# Side-chain replacements in a nanobody designed against UPF0102 protein DEA97_09160

Target sequence (UPF0102 protein DEA97_09160, from Bacteroidota, possibly a single domain): MMNNIQLGNKGEKEAVDFLIFSGYKIIAKNWKKGKKEIDIIAKKNNTIAFIEVKTRSTDAFMDPAEAVDSKKQRNIIDAAEKYIIEKNLEEDIRFDIITLVKDSNNTRIEHYEDAFRSEPRFNHEY

Starting nanobody sequence (VHH): DVQLQESGGGLVQAGGSLRLSCAASGSLSSLDYVGWWRQAPGKEREFVARIDRGGSTALADSVKGRFTISIDSAENTLALQMNRLKPEDTAVYYCFAIGTYSYWGQGTQVTVSS

Folding the sequences together gives this model.
Amino acid sequence: MMNNIQLGNKGEKEAVDFLIFSGYKIIAKNWKKGKKEIDIIAKKNNTIAFIEVKTRSTDAFMDPAEAVDSKKQRNIIDAAEKYIIEKNLEEDIRFDIITLVKDSNNTRIEHYEDAFRSEPRFNHEY
Amino acid sequence: DVQLQESGGGLVQAGGSLRLSCAASGSLSSLDYVGWWRQAPGKEREFVARIDRGGSTALADSVKGRFTISIDSAENTLALQMNRLKPEDTAVYYCFAIGTYSYWGQGTQVTVSS
Repeated sequence: MMNNIQLGNKGEKEAVDFLIFSGYKIIAKNWKKGKKEIDIIAKKNNTIAFIEVKTRSTDAFMDPAEAVDSKKQRNIIDAAEKYIIEKNLEEDIRFDIITLVKDSNNTRIEHYEDAFRSEPRFNHEY
Repeated sequence: DVQLQESGGGLVQAGGSLRLSCAASGSLSSLDYVGWWRQAPGKEREFVARIDRGGSTALADSVKGRFTISIDSAENTLALQMNRLKPEDTAVYYCFAIGTYSYWGQGTQVTVSS
């Protein structure tokens, strides 16, 4: 049985393969700038998706928001903002979650598009 | 549950053509994505082409203009027409589909001689 770190690494490779097959262009994997991390950055049409990958060893249907807590969501949003500024992006932005559940000999992959959003904060512009 | 079976592989001279087929035990049109991957010796597998449920296609840049992907709904088969083949196209070609689970075929060898 793989530990959570080993499951996470394998799941990211499977998520990348799923995204490519689904028509995404992979822009970056494991993007890091300082302490900021994004699992996958991918583009389809005029949308850039910042994607968090969650791998689970058992099947339990969960709300995607429960799979990534609010602190992690904020960290991803903050990292994406830095990426957007650095690359001077003009595309539409989306935050996604991909979940993978291993079931004996099969993998169920679910892609939750627009799973969480950047909320206005009192120090952000409209 | 979906089982996929490829056919049509073989040896062909560079510049030639080959048509791969993939038969499915369930309706291909009910799947989210169906298509092809390939793997050359010593390399990671490579996306080739796919069709989504709406009929929209995507092909890898390395095969655009040379390969065509299609579904024959009447025969429930997925096809890959490969024209102007190059030695670099030599690989095992896998039929692949996404629905409730991901499904893989067994693979069919394509060898392009120079």

The site combines a target helix, which presents K13, D17, F18, I20, F21 and S22, with a strand carrying N106 and T107 and a loop carrying D103. Binder residues from the framework and all three CDRs gather around target F21, while binder Y101 in CDR3 reaches the strand and loop. Numbering is sequential along each chain and follows no antibody scheme.

All structures and binding outcomes here are computed, and none has been measured. Each trial makes one replacement in the parent, meaning the best design so far, and is compared with it.

## Trial 1: R to L at position 50

Binder R50, in CDR2, rests against target F21 and hydrogen-bonds to its backbone. Replacing it with leucine has a negative predicted effect, and the parent stays. The variant cannot be placed reliably on the target, so its contacts are unknown. Leucine has no side-chain donor, which makes loss of the hydrogen bond a plausible cause.

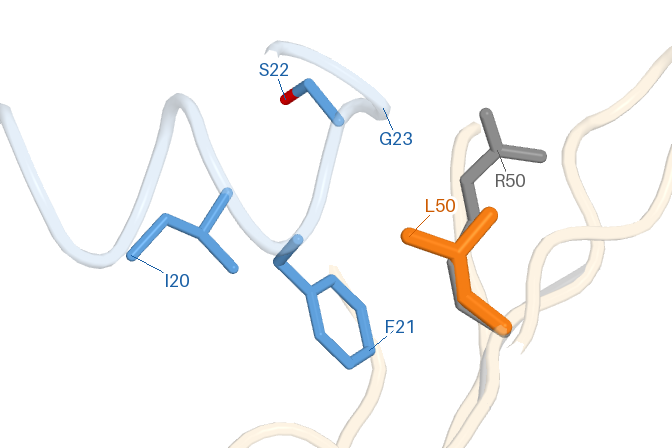
R to L at position 50, overlaid on the parent's pose near target I20, F21, S22 and G23, with the old side chain gray, the new one orange and target residues blue. These views use one predicted model apiece and draw its polar contacts as dashes; the description keeps to bonds found in a majority of the models.

## Trial 2: F to V at position 96

At the base of CDR3, binder F96 packs against target F21. With valine here, the predicted effect is strongly negative and the replacement is dropped. No dependable binding arrangement emerges. The short, β-branched side chain probably cannot reach far enough to cover the target's ring.

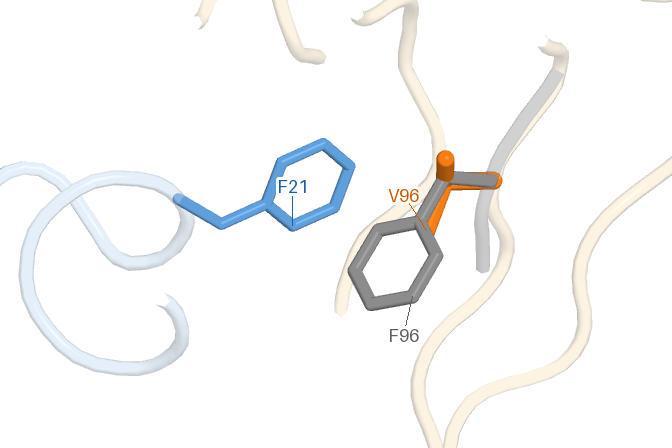
F to V at position 96, overlaid on the parent's pose beside target F21.

## Trial 3: Y to L at position 33

Binder Y33, in CDR1, lies against target F21 and S22. The predicted effect of leucine is positive, and this variant becomes the parent. L33 touches the same two residues, so the contacts alone do not explain the gain. A bulky aromatic ring may fit this edge of the site less comfortably than a smaller aliphatic group.

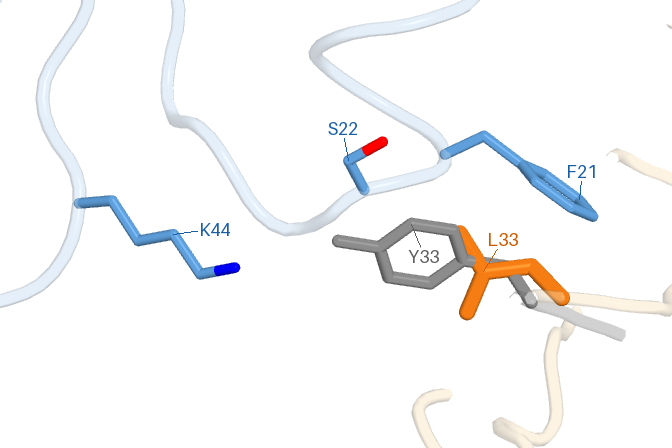
Y to L at position 33, with target F21, S22 and K44.

## Trial 4: Y to N at position 103

Binder Y103, in CDR3, only grazes target N106. Asparagine gives a negative predicted effect and is not kept. It forms a hydrogen bond to target N106, but binder Y101 loses its packing against target T107. The tyrosine may help hold CDR3 in shape, a role that an exposed hydrogen bond would not replace.

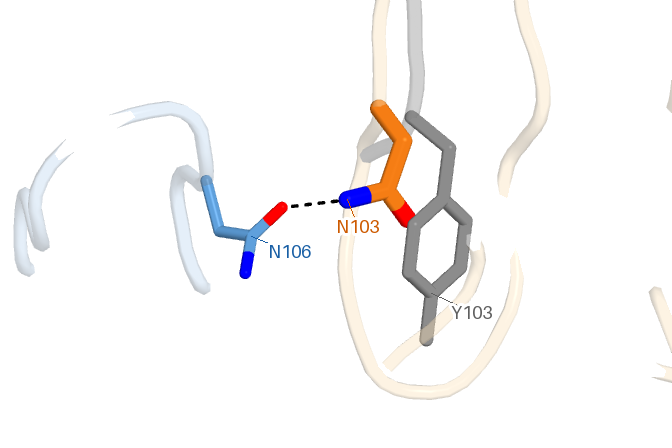
Y to N at position 103, with target N106.

## Trial 5: L to A at position 33

The parent's L33 contacts target F21 and S22. Trimming it to alanine is predicted to be essentially neutral, and leucine remains. A33 still touches target F21 but no longer reaches S22. This suggests that the earlier gain owes more to removing tyrosine than to any particular leucine contact.

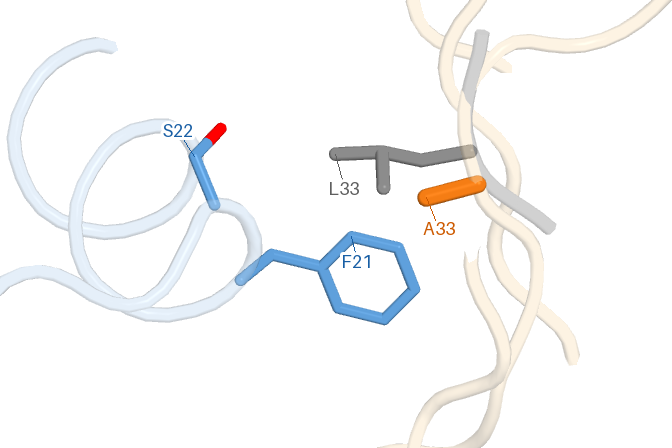
L to A at position 33, with target F21 and S22.

## Trial 6: G to L at position 35

Binder G35, in CDR1, makes only marginal contact with target F21. Introducing leucine has a large negative predicted effect, so glycine stays. The model finds no trustworthy placement for this variant. Glycine probably leaves room for the target's ring, and a leucine side chain would fill that space.

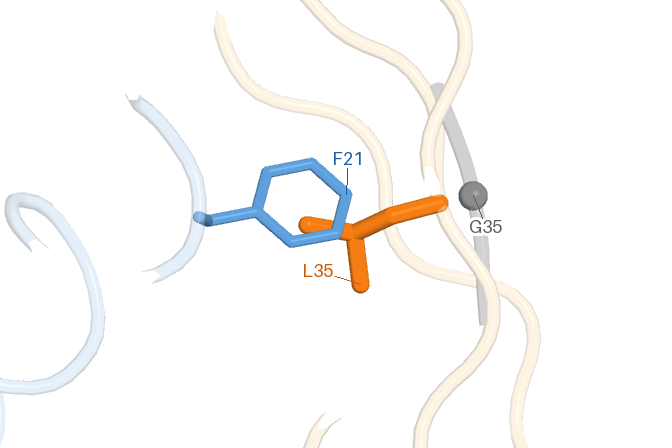
G to L at position 35, overlaid on the parent's pose beside target F21.

## Trial 7: S to M at position 102

Binder S102, in CDR3, meets the target through a backbone-to-backbone hydrogen bond with T107. For methionine, the predicted effect is strongly positive, and the replacement is carried forward.

M102 keeps that bond and packs against target E14, F18, T107 and I109. Binder T100 also gains contact with target R108, and binder Y101 now packs against target D103. The long, flexible, nonpolar side chain appears to fill a groove between helix and strand that serine leaves empty.

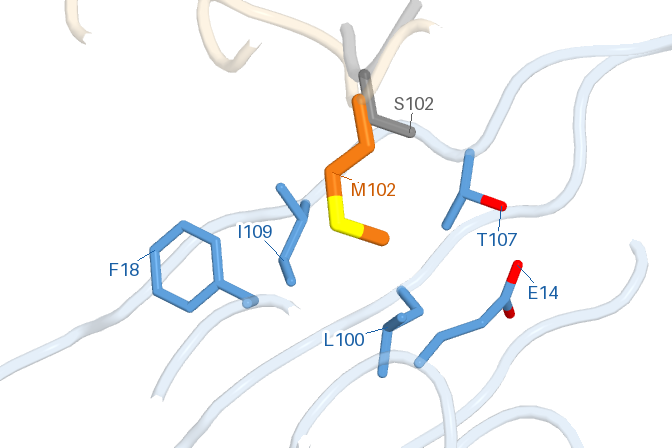
S to M at position 102, with target E14, F18, L100, T107 and I109.

## Trial 8: I to Q at position 98

Binder I98, in CDR3, sits against target F18 and F21. Glutamine leaves predicted binding about level, and the parent is retained. Q98 touches both rings and adds hydrogen bonds to target S22 and the backbone of F18, while binder T100 gains a backbone bond with target I109. The cost of taking a polar amide out of water may cancel these additions.

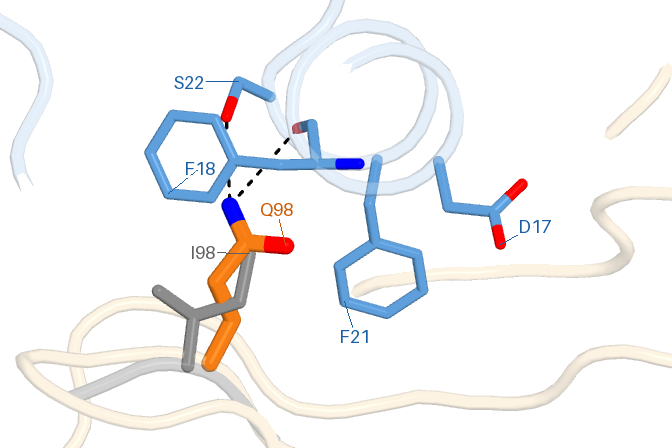
I to Q at position 98, with target D17, F18, F21 and S22.

## Trial 9: T to G at position 100

In the parent, CDR3 residue T100 leans on target R108. Changing it to glycine has a positive predicted effect and yields the new parent. The R108 contact gives way to a backbone-to-backbone hydrogen bond with target I109. Glycine's flexibility may let the loop settle against the strand with less strain. The bond alone may not explain the gain, since it also appears in the neutral trial 8.

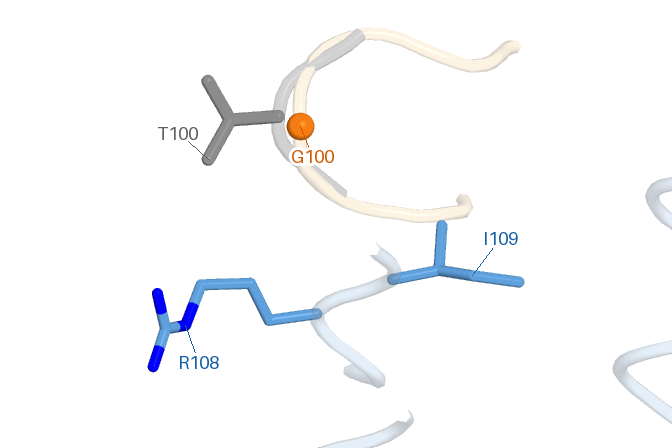
T to G at position 100, with target R108 and I109.

## Trial 10: G to K at position 100

Binder G100 pairs with the backbone of target I109. The predicted effect of lysine is negative, and glycine is kept. K100 packs against target R108 and lacks the backbone bond, and binder Y103 loses the packing it has on target N106 in the parent. As with threonine, a side chain here may hinder the loop's approach, and lysine also brings a positive charge near arginine.

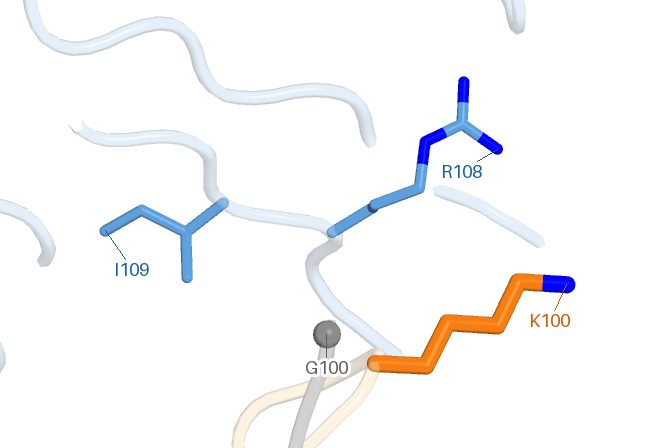
G to K at position 100, with target R108 and I109.

## Trial 11: R to H at position 50

Binder R50 still provides packing and a hydrogen bond to the backbone of target F21. Histidine proves roughly neutral in the prediction, so arginine stays. H50 reproduces both interactions. Together with the leucine result, this suggests that the position needs a hydrogen-bond donor more than arginine's length or charge.

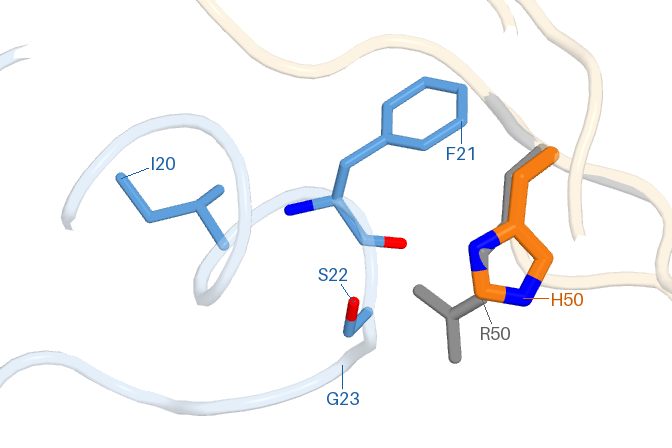
R to H at position 50, with target I20, F21, S22 and G23.

## Trial 12: M to Y at position 102

Binder M102 contacts target E14, F18, T107 and I109. With tyrosine, the predicted effect is sharply negative, and the parent is unchanged.

Y102 keeps the backbone bond with target T107, touches E14 and I109, and adds a hydrogen bond to the E14 backbone, but it no longer packs on F18 or T107. Target N106 also loses a hydrogen bond from binder D1 and packing from binder Y103. The rigid ring probably cannot follow the groove as methionine does.

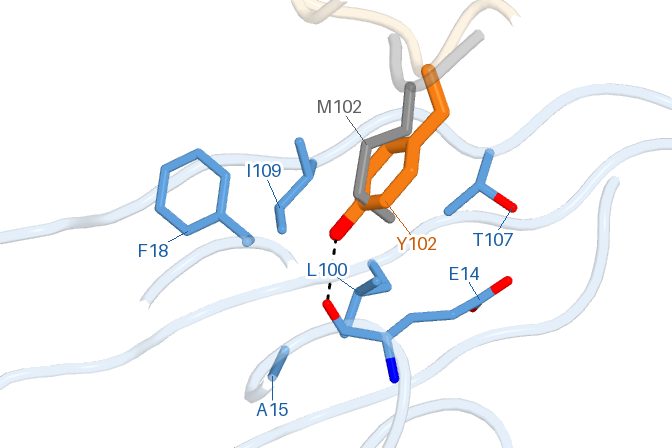
M to Y at position 102, with target E14, A15, F18, L100, T107 and I109.

## Trial 13: M to T at position 102

The same binder methionine, bridging the target's helix and strand, is changed to threonine. A large negative effect is predicted, and methionine remains. T102 retains only the backbone bond with target T107, and binder D1 loses its bond to target N106. Like serine, threonine seems too short and polar to fill the groove.

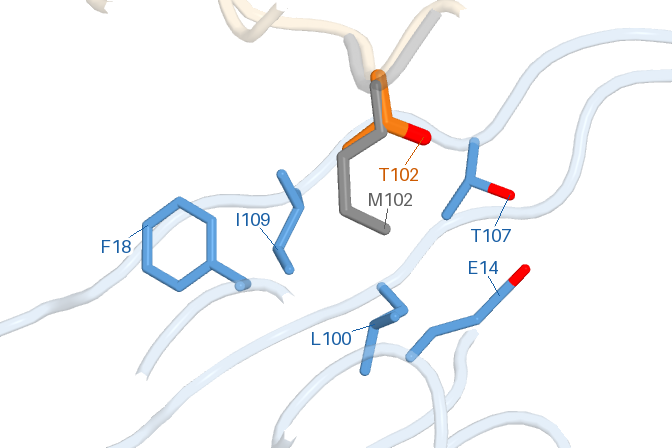
M to T at position 102, with target E14, F18, L100, T107 and I109.

## Trial 14: I to F at position 98

Binder I98 spans the rings of target F18 and F21. Phenylalanine has a strongly negative predicted effect and is discarded. F98 touches target F18 and I109 but leaves F21, and binder M102 loses contact with target F18. The larger ring appears to turn toward the groove and compete with the methionine.

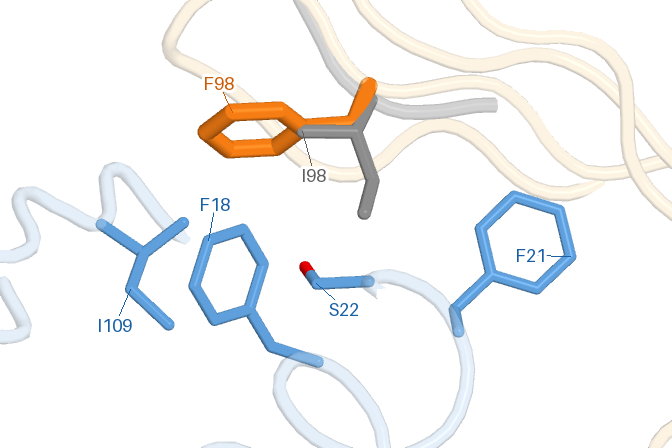
I to F at position 98, with target F18, F21, S22 and I109.

## Trial 15: F to L at position 96

The ring of binder F96 rests on target F21. For leucine, the predicted effect is neutral, and the parent stands. L96 maintains the F21 contact, although binder M102 no longer packs on target E14. Since leucine is tolerated and valine is not, nonpolar reach seems to matter more than aromaticity.

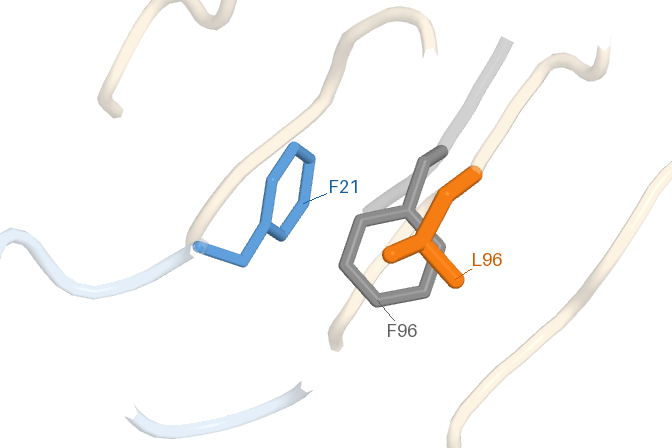
F to L at position 96, with target F21.

## Trial 16: I to A at position 98

Binder I98, in contact with target F18 and F21, is shortened to alanine. The predicted effect is negative, so isoleucine is retained. A98 reaches only target F18, and binder Y103 loses its packing on target N106. Across the residues tried here, those that touch both target rings fare best, which points to a need for intermediate size.

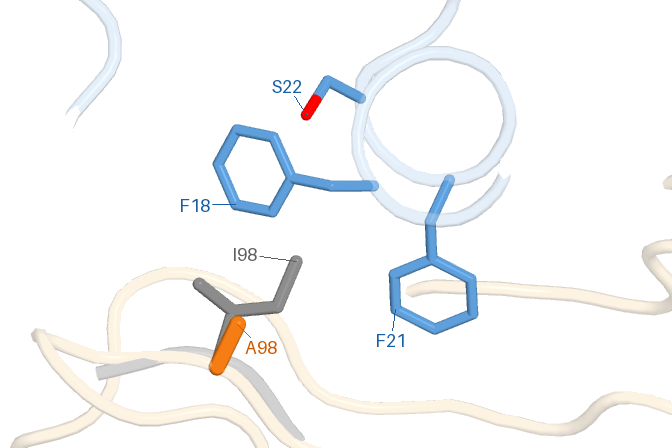
I to A at position 98, with target F18, F21 and S22.

## Trial 17: V to I at position 34

Binder V34, in CDR1, lies at the fringe of target F21. Isoleucine makes no appreciable predicted difference and is not adopted. Its contact is equally faint, probably because the side chain at this position faces the nanobody's core.

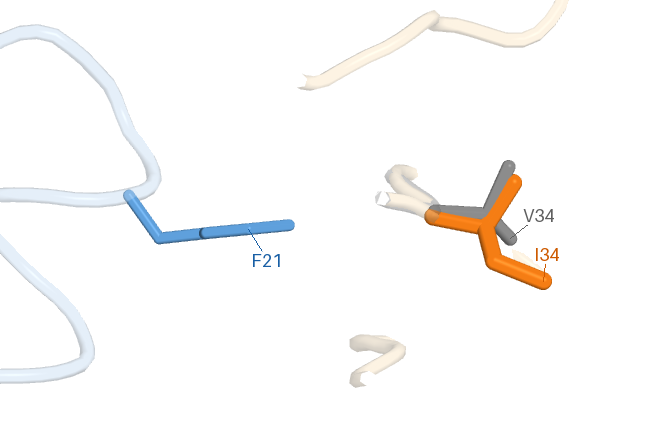
V to I at position 34, with target F21.

## The resulting design

The best design carries Y to L at position 33, T to G at position 100 and S to M at position 102. Its predicted effect relative to the start is strongly positive, and its interface is modelled with confidence.

Final nanobody sequence: DVQLQESGGGLVQAGGSLRLSCAASGSLSSLDLVGWWRQAPGKEREFVARIDRGGSTALADSVKGRFTISIDSAENTLALQMNRLKPEDTAVYYCFAIGGYMYWGQGTQVTVSS

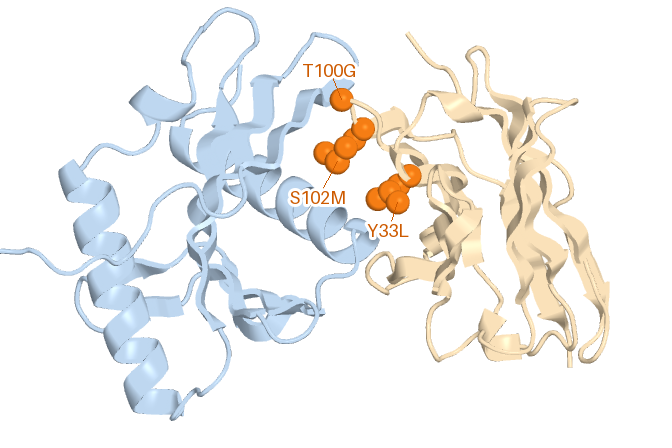
The whole final complex, with the target pale blue, the binder pale orange and the side chains that differ from the start as orange spheres.

## What the predictions favor at this site

The predictions favor a close-fitting pocket around target F21. In the binder, this means a nonpolar residue with enough reach at position 96 (F or L), a hydrogen-bond donor at 50 (R or H), and a medium-sized side chain at 98 (I or Q) that also covers target F18. Position 33 prefers L or A to tyrosine, and glycine at 35 appears to keep the pocket open.

Along the target's strand, the predictions favor binder CDR3 pairing its backbone with target T107 and I109. Methionine at binder position 102, lying between the strand and target F18, gives the largest predicted gain. Glycine is preferred at binder position 100, and tyrosine over asparagine at 103.

Binder W37 and F47 pack on the helix, binder R45 forms a salt bridge with target D17 despite the nearby like charge of target K13, and binder Y101 contacts the strand and loop. None of these is varied, so their preferences remain untested.

The binder replacements to avoid are those that appear to crowd the site (L35, F98, Y102), fall short of it (V96, A98, T102), remove the donor at position 50, or put lysine beside target R108. In these models, an added hydrogen bond does not make up for lost packing.